Stepwise editing of a nanobody against a phosphopantetheine-containing protein

A phenylalanine on a helix marked the site studied here, a largely hydrophobic surface bordered by acidic side chains. The target was a phosphopantetheine-containing protein from Actinomycetes, and the binder was a nanobody. All structures and outcomes described here were computed, and none was measured.

Target sequence: MAVYEGAVAQVWADVIGVDVSEVDTVTSFFDVGGNSFLLIKLVDELNSVLGIETDIVALLEYSTIEEFVAHCNSRLDRAESEPA

Starting nanobody: QVQLQESGGGLVQAGGSLRLSCAASGTIISRNIAGWYRQAPGKEREFVATINPEGDTAYADSVKGRFTISRDNAKNTVYLQMNSLKPEDTAVYYCAVIVIYSPSGRDFHVYWGQGTQVTVSS

The predicted pose of the binder on its target:
């Protein structure tokens, strides 16, 4: 299932406690009010709400929504070419 | 210098249990994010479980309800209790410690252990 920037933005906003309008796709999680203590909650919410398999290392390496979504969809493309 | 040493891997029959340990030196486990990853032959390394300084945890969907991450601060060690093991859990398991050096999160490093093999036979 494809990952969409709007859905990720809403999860980020909920975890940080800000309005989704304050979360743009090219600003780092840490620059919009996130911090290292929120990373576990973010992982858990992204995985449960969006049905993806992300982790803290991916969030640190792909720290904007644009980068993160591209990473997730790239993984899905590779996973769809292999049997489950 | 950070060093992570995994142990506890081995061969186990499906339905069995194993407990992995990751002893750390050069970093304090309880002050950093720690986790377990695994890599099966021909596949990318995948997330298994993570724990933060507050004790919050997250798990990959494939292991929820079967695996539990924990730590012993006095021993500077993180654990992975693996129950109800399946052949699909066969992989090299890696301990990771994620040190974030700056409040912005831009200055970080991930330290990896050498891995321990877990093989689950049917």
């Amino acid at each position: 299932m494809a990952v969409y920037e709007g859905a990720v933005a809403q999860v980020w906003a909920d975890v940080i406690g800000v309005d989704v309008s304050e979360v743009d796709t090219v600003t780092s999680f840490f620059d919009v009010g996130g911090n290292s203590f929120l990373l576990i909650k973010l992982v858990d919410e992204l995985n449960s709400v969006l049905g993806i398999e992300t982790d803290i290392v991916a969030l640190l390496e792909y720290s904007t929504i644009e980068e993160f979504v591209a990473h997730c969809n790239s993984r899905l493309d590779r996973a769809e070419s292999e049997p489950a | 210098q950070v060093q992570l040493q995994e142990s506890g891997g081995g061969l186990v029959q499906a339905g069995g249990s194993l407990r992995l340990s990751c002893a750390a030196s050069g970093t304090i486990i309880s002050r950093n994010i720690a986790g377990w990853y695994r890599q099966a032959p021909g596949k990318e390394r995948e997330f298994v479980a993570t724990i933060n300084p507050e004790g919050d945890t997250a798990y990959a969907d494939s292991v929820k309800g079967r695996f539990t991450i924990s730590r012993d601060n006095a021993k500077n060690t993180v654990y992975l209790q693996m129950n109800s093991l399946k052949p699909e859990d066969t992989a090299v398991y890696y301990c990771a410690v994620i040190v974030i050096y700056s409040p912005s999160g831009r200055d970080f490093h991930v330290y990896w252990g050498q891995g321990t093999q877990v093989t689950v036979s049917s």

Residues are numbered sequentially along each chain, without an antibody numbering scheme. In the starting model, the binder's CDR2 loop placed Glu54 against that phenylalanine, target Phe37, and gathered Thr50, Asn52 and Asp56 around target Ile40. Ile33 of CDR1 met target Ile56. In CDR3, Ile98, Ile100, Phe108 and Val110 together covered target Ile56, Val57, Leu60 and Glu61, while Arg106 formed a salt bridge with target Asp31. From the binder's framework, Tyr37 and Phe47 met target Asp55, and Glu44 paired with target Arg78.

Each step applied script-chosen edits to the working design, the best binder so far. Edits were carried forward only when the variant ranked higher.

Step 1 modeled glutamate 54 to lysine with aspartate 56 to arginine, and the pair appeared to impair binding severely. The original acids had rested on target Phe37 and Ile40, whereas the variant could not be placed with confidence. Two long, positive side chains may have suited this hydrophobic patch poorly.

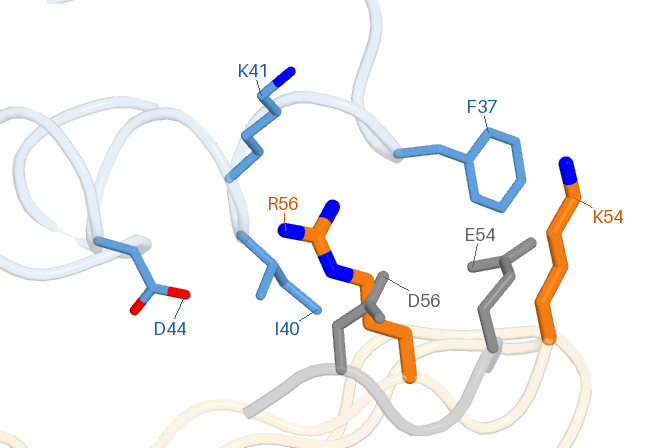
Aspartate 56 to arginine and glutamate 54 to lysine near target Phe37 and Ile40, with old side chains gray, new ones orange and target residues blue. Each close-up shows one of several predicted models, with close polar atoms joined by dashes; the description keeps to bonds found in a majority of the models.

In step 2, the variant with isoleucine 100 to aspartate, arginine 106 to tyrosine and phenylalanine 108 to leucine was predicted to bind less tightly than the working design. No reliable pose emerged. The edits removed the charge paired with target Asp31 and altered two side chains covering target Leu60, making one acidic, and any of these changes could have been costly.

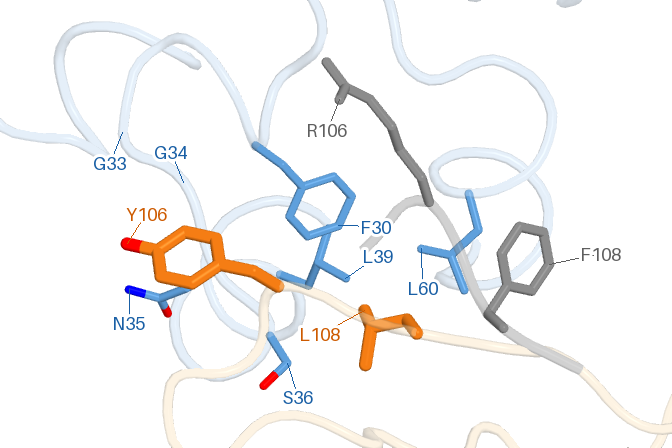
Phenylalanine 108 to leucine and arginine 106 to tyrosine, with target Phe30, Ser36 and Leu60.

Step 3, isoleucine 100 to valine, proline 103 to isoleucine and serine 104 to glycine, performed worse than the working design in the prediction. Binder Ile100 had lain against target Leu60, while the other two only grazed target Phe30. The new placement was uncertain, but a shorter reach at position 100 or a more flexible CDR3 might have contributed.

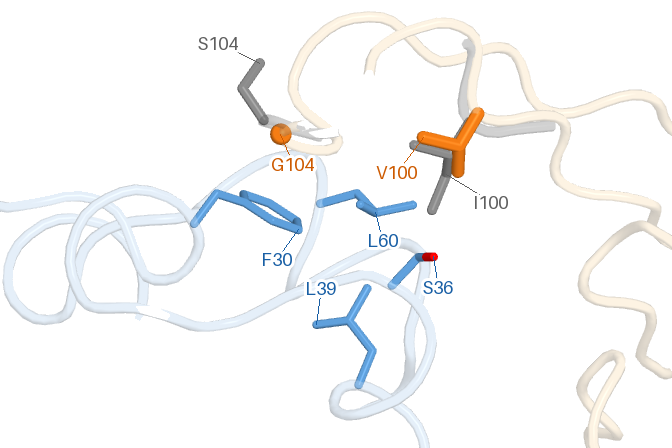
Isoleucine 100 to valine and serine 104 to glycine, with target Phe30 and Leu60.

Once step 4 introduced isoleucine 33 to methionine, asparagine 52 to phenylalanine and glutamate 54 to tryptophan, the modeled interaction weakened greatly. These positions had touched target Ile56, Ile40 and Phe37, respectively. Two added aromatic side chains may have crowded CDR2, although no dependable pose was available to show it.

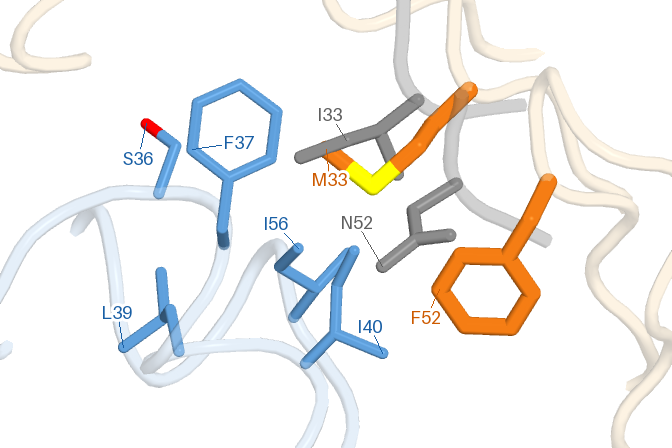
Asparagine 52 to phenylalanine and isoleucine 33 to methionine, with target Phe37, Ile40 and Ile56.

Step 5 modeled aspartate 56 to isoleucine, alanine 58 to valine and phenylalanine 108 to tyrosine, which appeared to impair binding. The first two added hydrophobic bulk near target Ile40, and the third put a hydroxyl on the ring that had covered target Leu60 and Glu61. With the new contacts unresolved, the cause remained open.

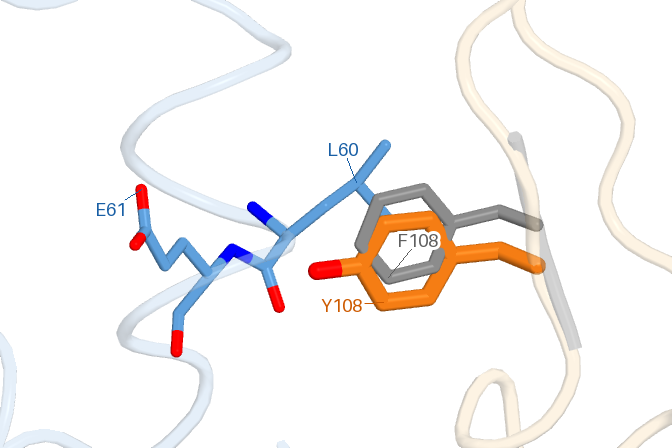
Phenylalanine 108 to tyrosine beside target Leu60 and Glu61.

In step 6, serine 104 to proline with glycine 105 to phenylalanine gave a variant predicted to bind less tightly. Binder Gly105 had only brushed target Phe30 and Leu60, whereas the new ring packed against Phe30. The faint contact of position 104 moved from target Phe30 to Asp31. The contacts did not explain the decline, though the loop may have needed its backbone freedom.

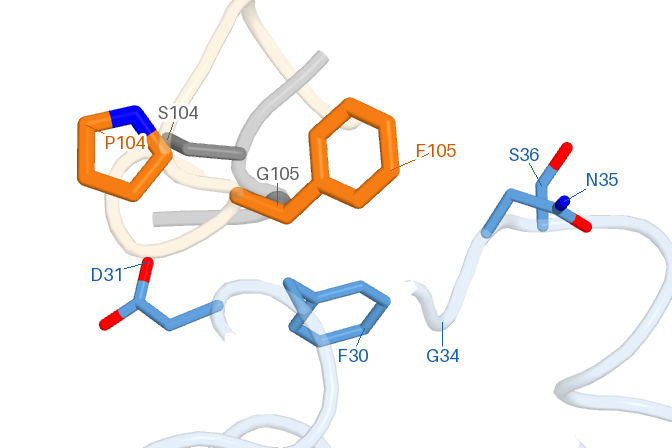
Glycine 105 to phenylalanine and serine 104 to proline, with target Phe30 and Asp31.

Step 7, threonine 57 to methionine, isoleucine 98 to tyrosine and phenylalanine 108 to isoleucine, performed far worse in the model. No convincing pose was found. Binder Thr57 had scarcely reached the target, but Ile98 had fitted against target Ile56 and Val57, where tyrosine may have been too large. The aromatic ring over target Leu60 was also gone.

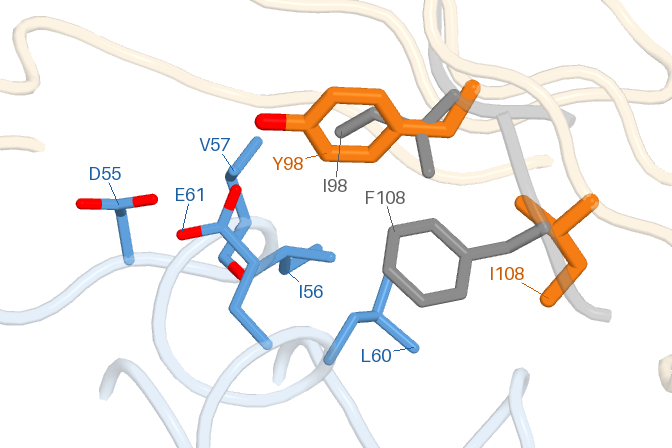
Phenylalanine 108 to isoleucine and isoleucine 98 to tyrosine, overlaid on the earlier pose near target Ile56, Val57 and Leu60.

Once step 8 introduced tyrosine 59 to phenylalanine, isoleucine 98 to leucine and arginine 106 to histidine, the predicted interaction weakened. Binder Tyr59 had made no consistent contact, and the variant's placement was unclear. Altered branching against target Ile56 and Val57 could have mattered, as could offering target Asp31 a mostly neutral histidine.

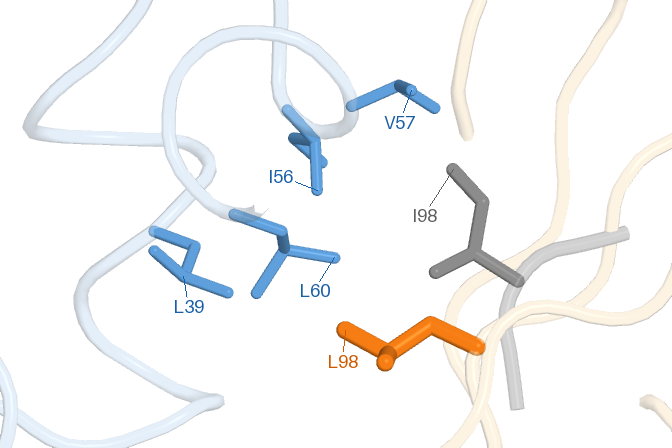
Isoleucine 98 to leucine beside target Ile56, Val57 and Leu60.

Step 9 modeled isoleucine 33 to leucine, isoleucine 51 to leucine and valine 110 to phenylalanine, and binding appeared badly impaired. Binder Ile33 and Val110 had met target Ile56 and Val57, respectively, while Ile51 skimmed target Ile40. All three stayed hydrophobic, yet the pose became unreliable, suggesting that size and shape also counted.

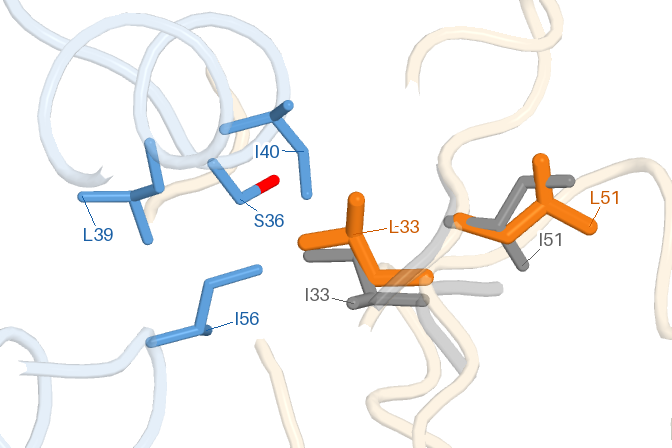
Isoleucine 33 to leucine and isoleucine 51 to leucine, with target Ile40 and Ile56.

In step 10, the variant with threonine 50 to aspartate, threonine 57 to lysine and tyrosine 59 to leucine was expected to bind less tightly. Of these, only binder Thr50 had made firm contact, with target Ile40. The new contacts were undetermined, but burying a carboxylate against an isoleucine would plausibly be unfavorable.

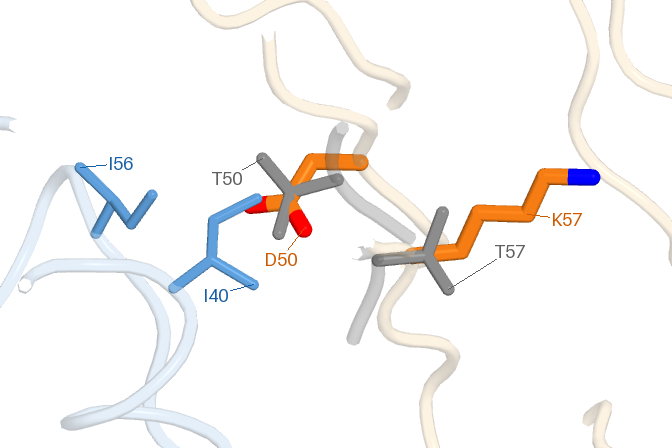
Threonine 50 to aspartate and threonine 57 to lysine, with target Ile40 and Ile56.

Step 11, isoleucine 33 to phenylalanine, asparagine 52 to leucine and phenylalanine 108 to lysine, fared far worse in the prediction. Packing against target Ile56, Ile40 and Leu60 gave way to an uncertain pose. Lysine might in principle have paired with target Glu61, but any such benefit apparently failed to offset the combined changes.

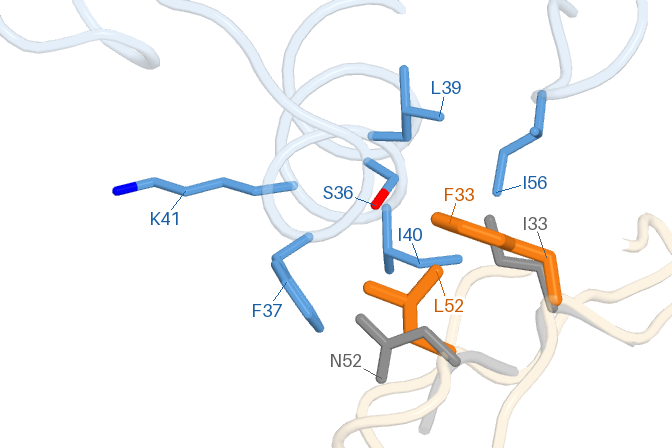
Isoleucine 33 to phenylalanine and asparagine 52 to leucine, overlaid on the earlier pose near target Phe37, Ile40 and Ile56.

Once step 12 introduced glutamate 54 to histidine, aspartate 56 to histidine and valine 110 to tyrosine, the computed interaction weakened sharply. The replaced residues had touched target Phe37, Ile40 and Val57, and their successors could not be located reliably. As in step 9, a ring at binder position 110 may have been too bulky.

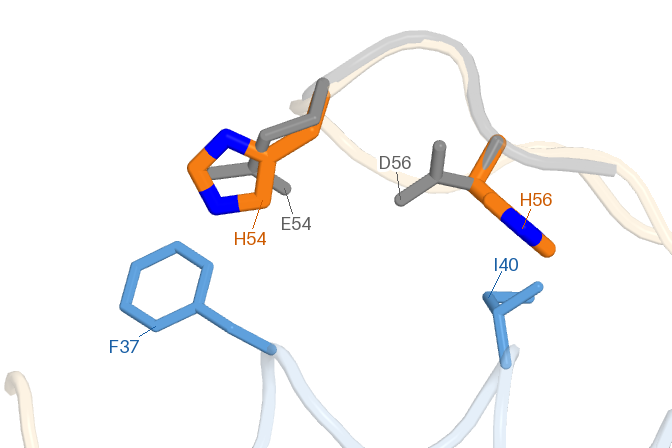
Aspartate 56 to histidine and glutamate 54 to histidine, overlaid on the earlier pose near target Phe37 and Ile40.

Step 13 modeled glutamate 54 to valine with alanine 58 to glycine, and the pair appeared to enhance binding. Valine kept the contact with target Phe37, and a compact nonpolar group probably suited that ring better than an acid. Binder Gly58 still grazed target Ile40 and Asp44 but no longer Val43, and binder Asp56 lost its packing against target Ile40. Neither edit was tested alone, and both entered the working design.

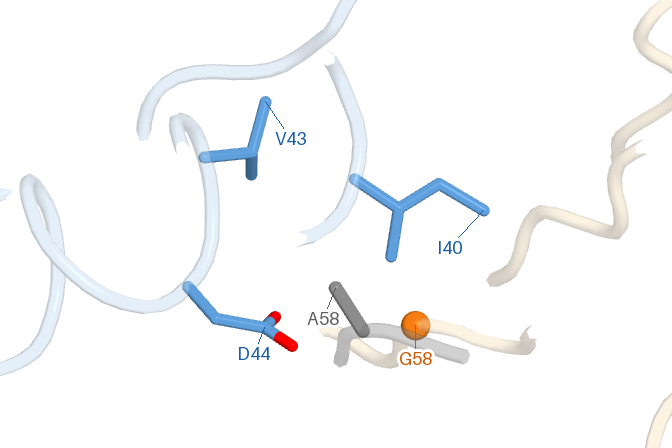
Alanine 58 to glycine beside target Ile40, Val43 and Asp44.

In step 14, valine 54 to threonine with phenylalanine 108 to leucine gave a variant predicted to bind far less tightly than the new working design. It had no trustworthy pose. Threonine resembles valine in shape but would present a hydroxyl to target Phe37, while leucine would offer target Leu60 and Glu61 less surface. Either could have been responsible.

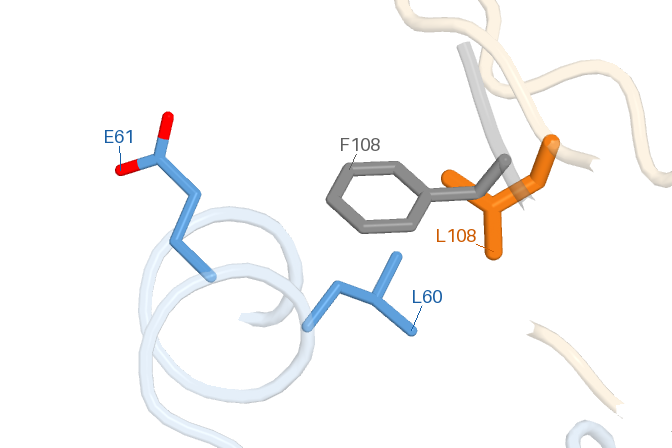
Phenylalanine 108 to leucine, overlaid on the earlier pose beside target Leu60 and Glu61.

Step 15, isoleucine 51 to arginine with isoleucine 100 to tyrosine, performed far worse in the model. Its placement was doubtful. Binder Ile51 had hardly touched target Ile40, so arginine may instead have disturbed CDR2 itself, and tyrosine may not have fitted where Ile100 met target Leu60.

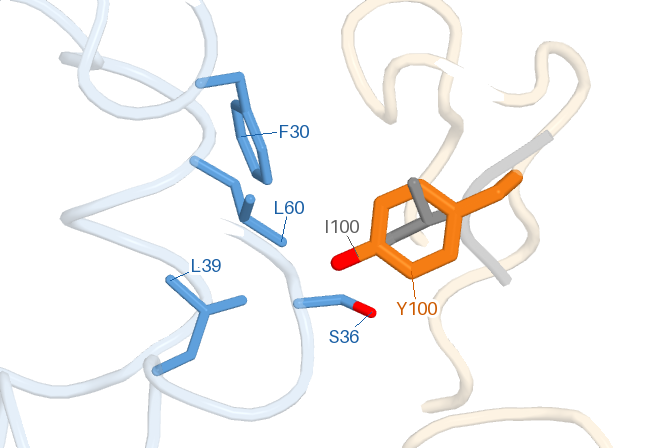
Isoleucine 100 to tyrosine among target Phe30, Ser36, Leu39 and Leu60.

Once step 16 introduced threonine 50 to alanine, proline 103 to alanine and phenylalanine 108 to tryptophan, the predicted interaction strengthened. Each position kept its partners: binder Ala50 lay against target Ile40, Ala103 brushed target Phe30, and Trp108 covered target Leu60 and Glu61. A broader ring and the removal of a hydroxyl beside Ile40 were both plausible gains, though no edit was isolated. All three joined the working design.

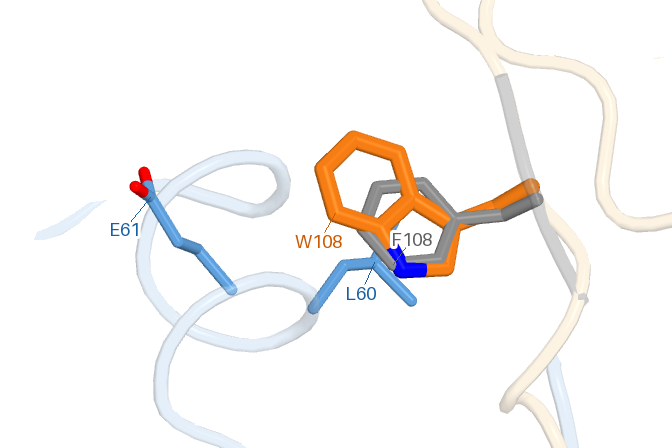
Phenylalanine 108 to tryptophan beside target Leu60 and Glu61.

In step 17, the variant with isoleucine 51 to leucine and serine 104 to aspartate was predicted to bind about as tightly as the working design. Both positions stayed peripheral, which may explain the tolerance. Binder Leu51 still skimmed target Ile40, and Asp104 grazed target Asp31 in addition to Ser28 and Phe30. Binder Ile100 gained packing against target Ser36 without evident benefit, and the edits were not kept.

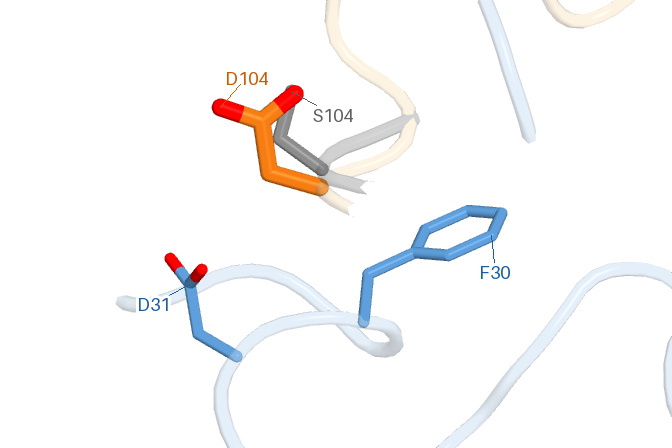
Serine 104 to aspartate beside target Phe30 and Asp31.

Step 18, alanine 50 to tyrosine, asparagine 52 to serine and threonine 57 to histidine, fared far worse in the prediction. Tyrosine reached target Ile56 as well as Ile40, but the pose shifted. Serine lost the hydrogen bond that binder Asn52 had made to the backbone of target Phe37 and only grazed Ile40, while histidine found no steady partner. Binder Pro53 and Val54 lost their packing against target Phe37, and Ile100 traded target Leu60 for Ser36. The new contacts, including binder Ile33 against target Ile40, apparently did not compensate.

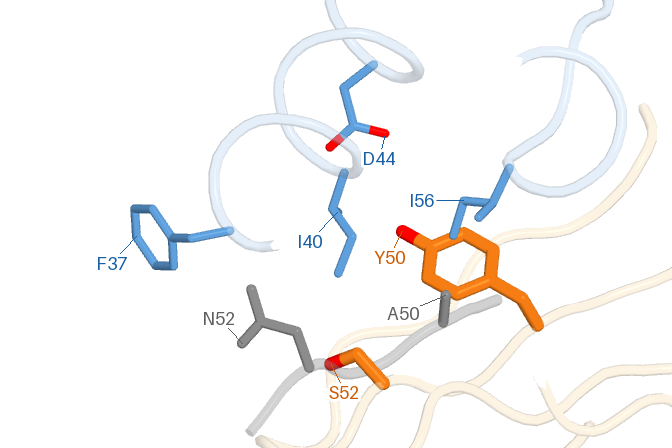
Alanine 50 to tyrosine and asparagine 52 to serine, with target Phe37, Ile40 and Ile56.

Once step 19 introduced isoleucine 51 to leucine, glycine 58 to phenylalanine and isoleucine 98 to tyrosine, the modeled interaction weakened greatly. No credible pose remained. Binder Leu51 had been tolerated in step 17, so the likelier causes were the new rings, one near target Ile40 and the other at target Ile56 and Val57.

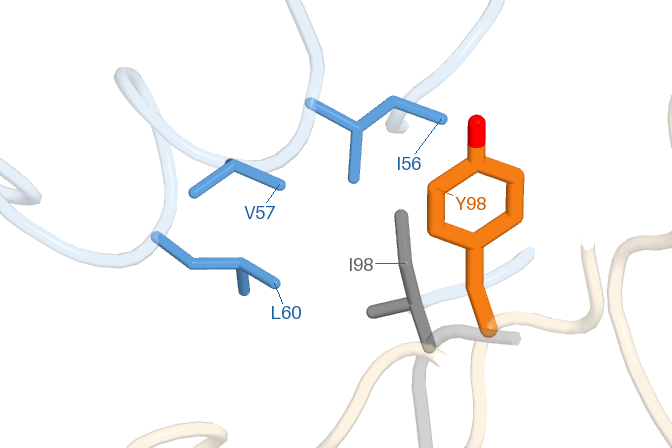
Isoleucine 98 to tyrosine beside target Ile56, Val57 and Leu60.

The best design overall was that of step 16, which ranked far above the start and had a moderately confident predicted interface. It carried threonine 50 to alanine, glutamate 54 to valine, alanine 58 to glycine, proline 103 to alanine and phenylalanine 108 to tryptophan.

Final nanobody: QVQLQESGGGLVQAGGSLRLSCAASGTIISRNIAGWYRQAPGKEREFVAAINPVGDTGYADSVKGRFTISRDNAKNTVYLQMNSLKPEDTAVYYCAVIVIYSASGRDWHVYWGQGTQVTVSS

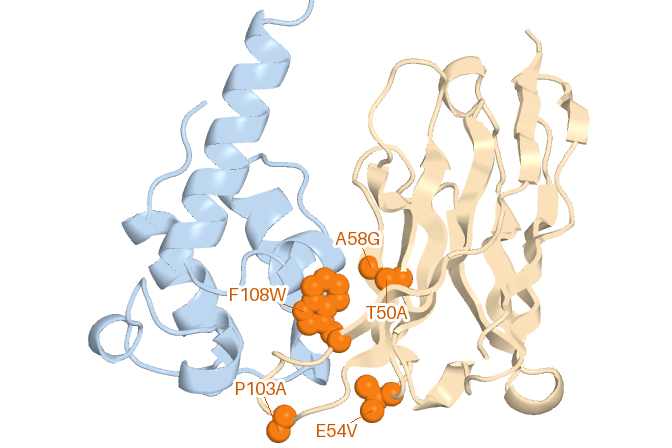
The final complex, with the target pale blue, the binder pale orange and side chains that differ from the start as orange spheres.

The predictions favored a binder that covered the target's hydrophobic helices with closely sized side chains. In CDR2, this meant a small Ala50 against target Ile40, Pro53 and a compact nonpolar Val54 against target Phe37, and Asn52 hydrogen bonded to that residue's backbone, with Gly58 at the margin. Branched aliphatic residues at binder positions 33, 98, 100 and 110 covered target Ile56, Val57 and Leu60, and a broad aromatic Trp108 lay over target Leu60 and Glu61. In the framework, Tyr37 hydrogen bonded to target Asp55, Phe47 packed against it, and Glu44 now paired with target Arg75.

The predictions disfavored variants with rings at binder positions 33, 50, 52, 54, 58, 98, 100 or 110, acids at 50 or 100, paired positive charges at 54 and 56, or a nonaromatic residue at 108. Because every step combined edits, these preferences were inferred from patterns across variants. Together they pointed to compact side chains through the center of the interface, with added aromatic bulk reserved for position 108.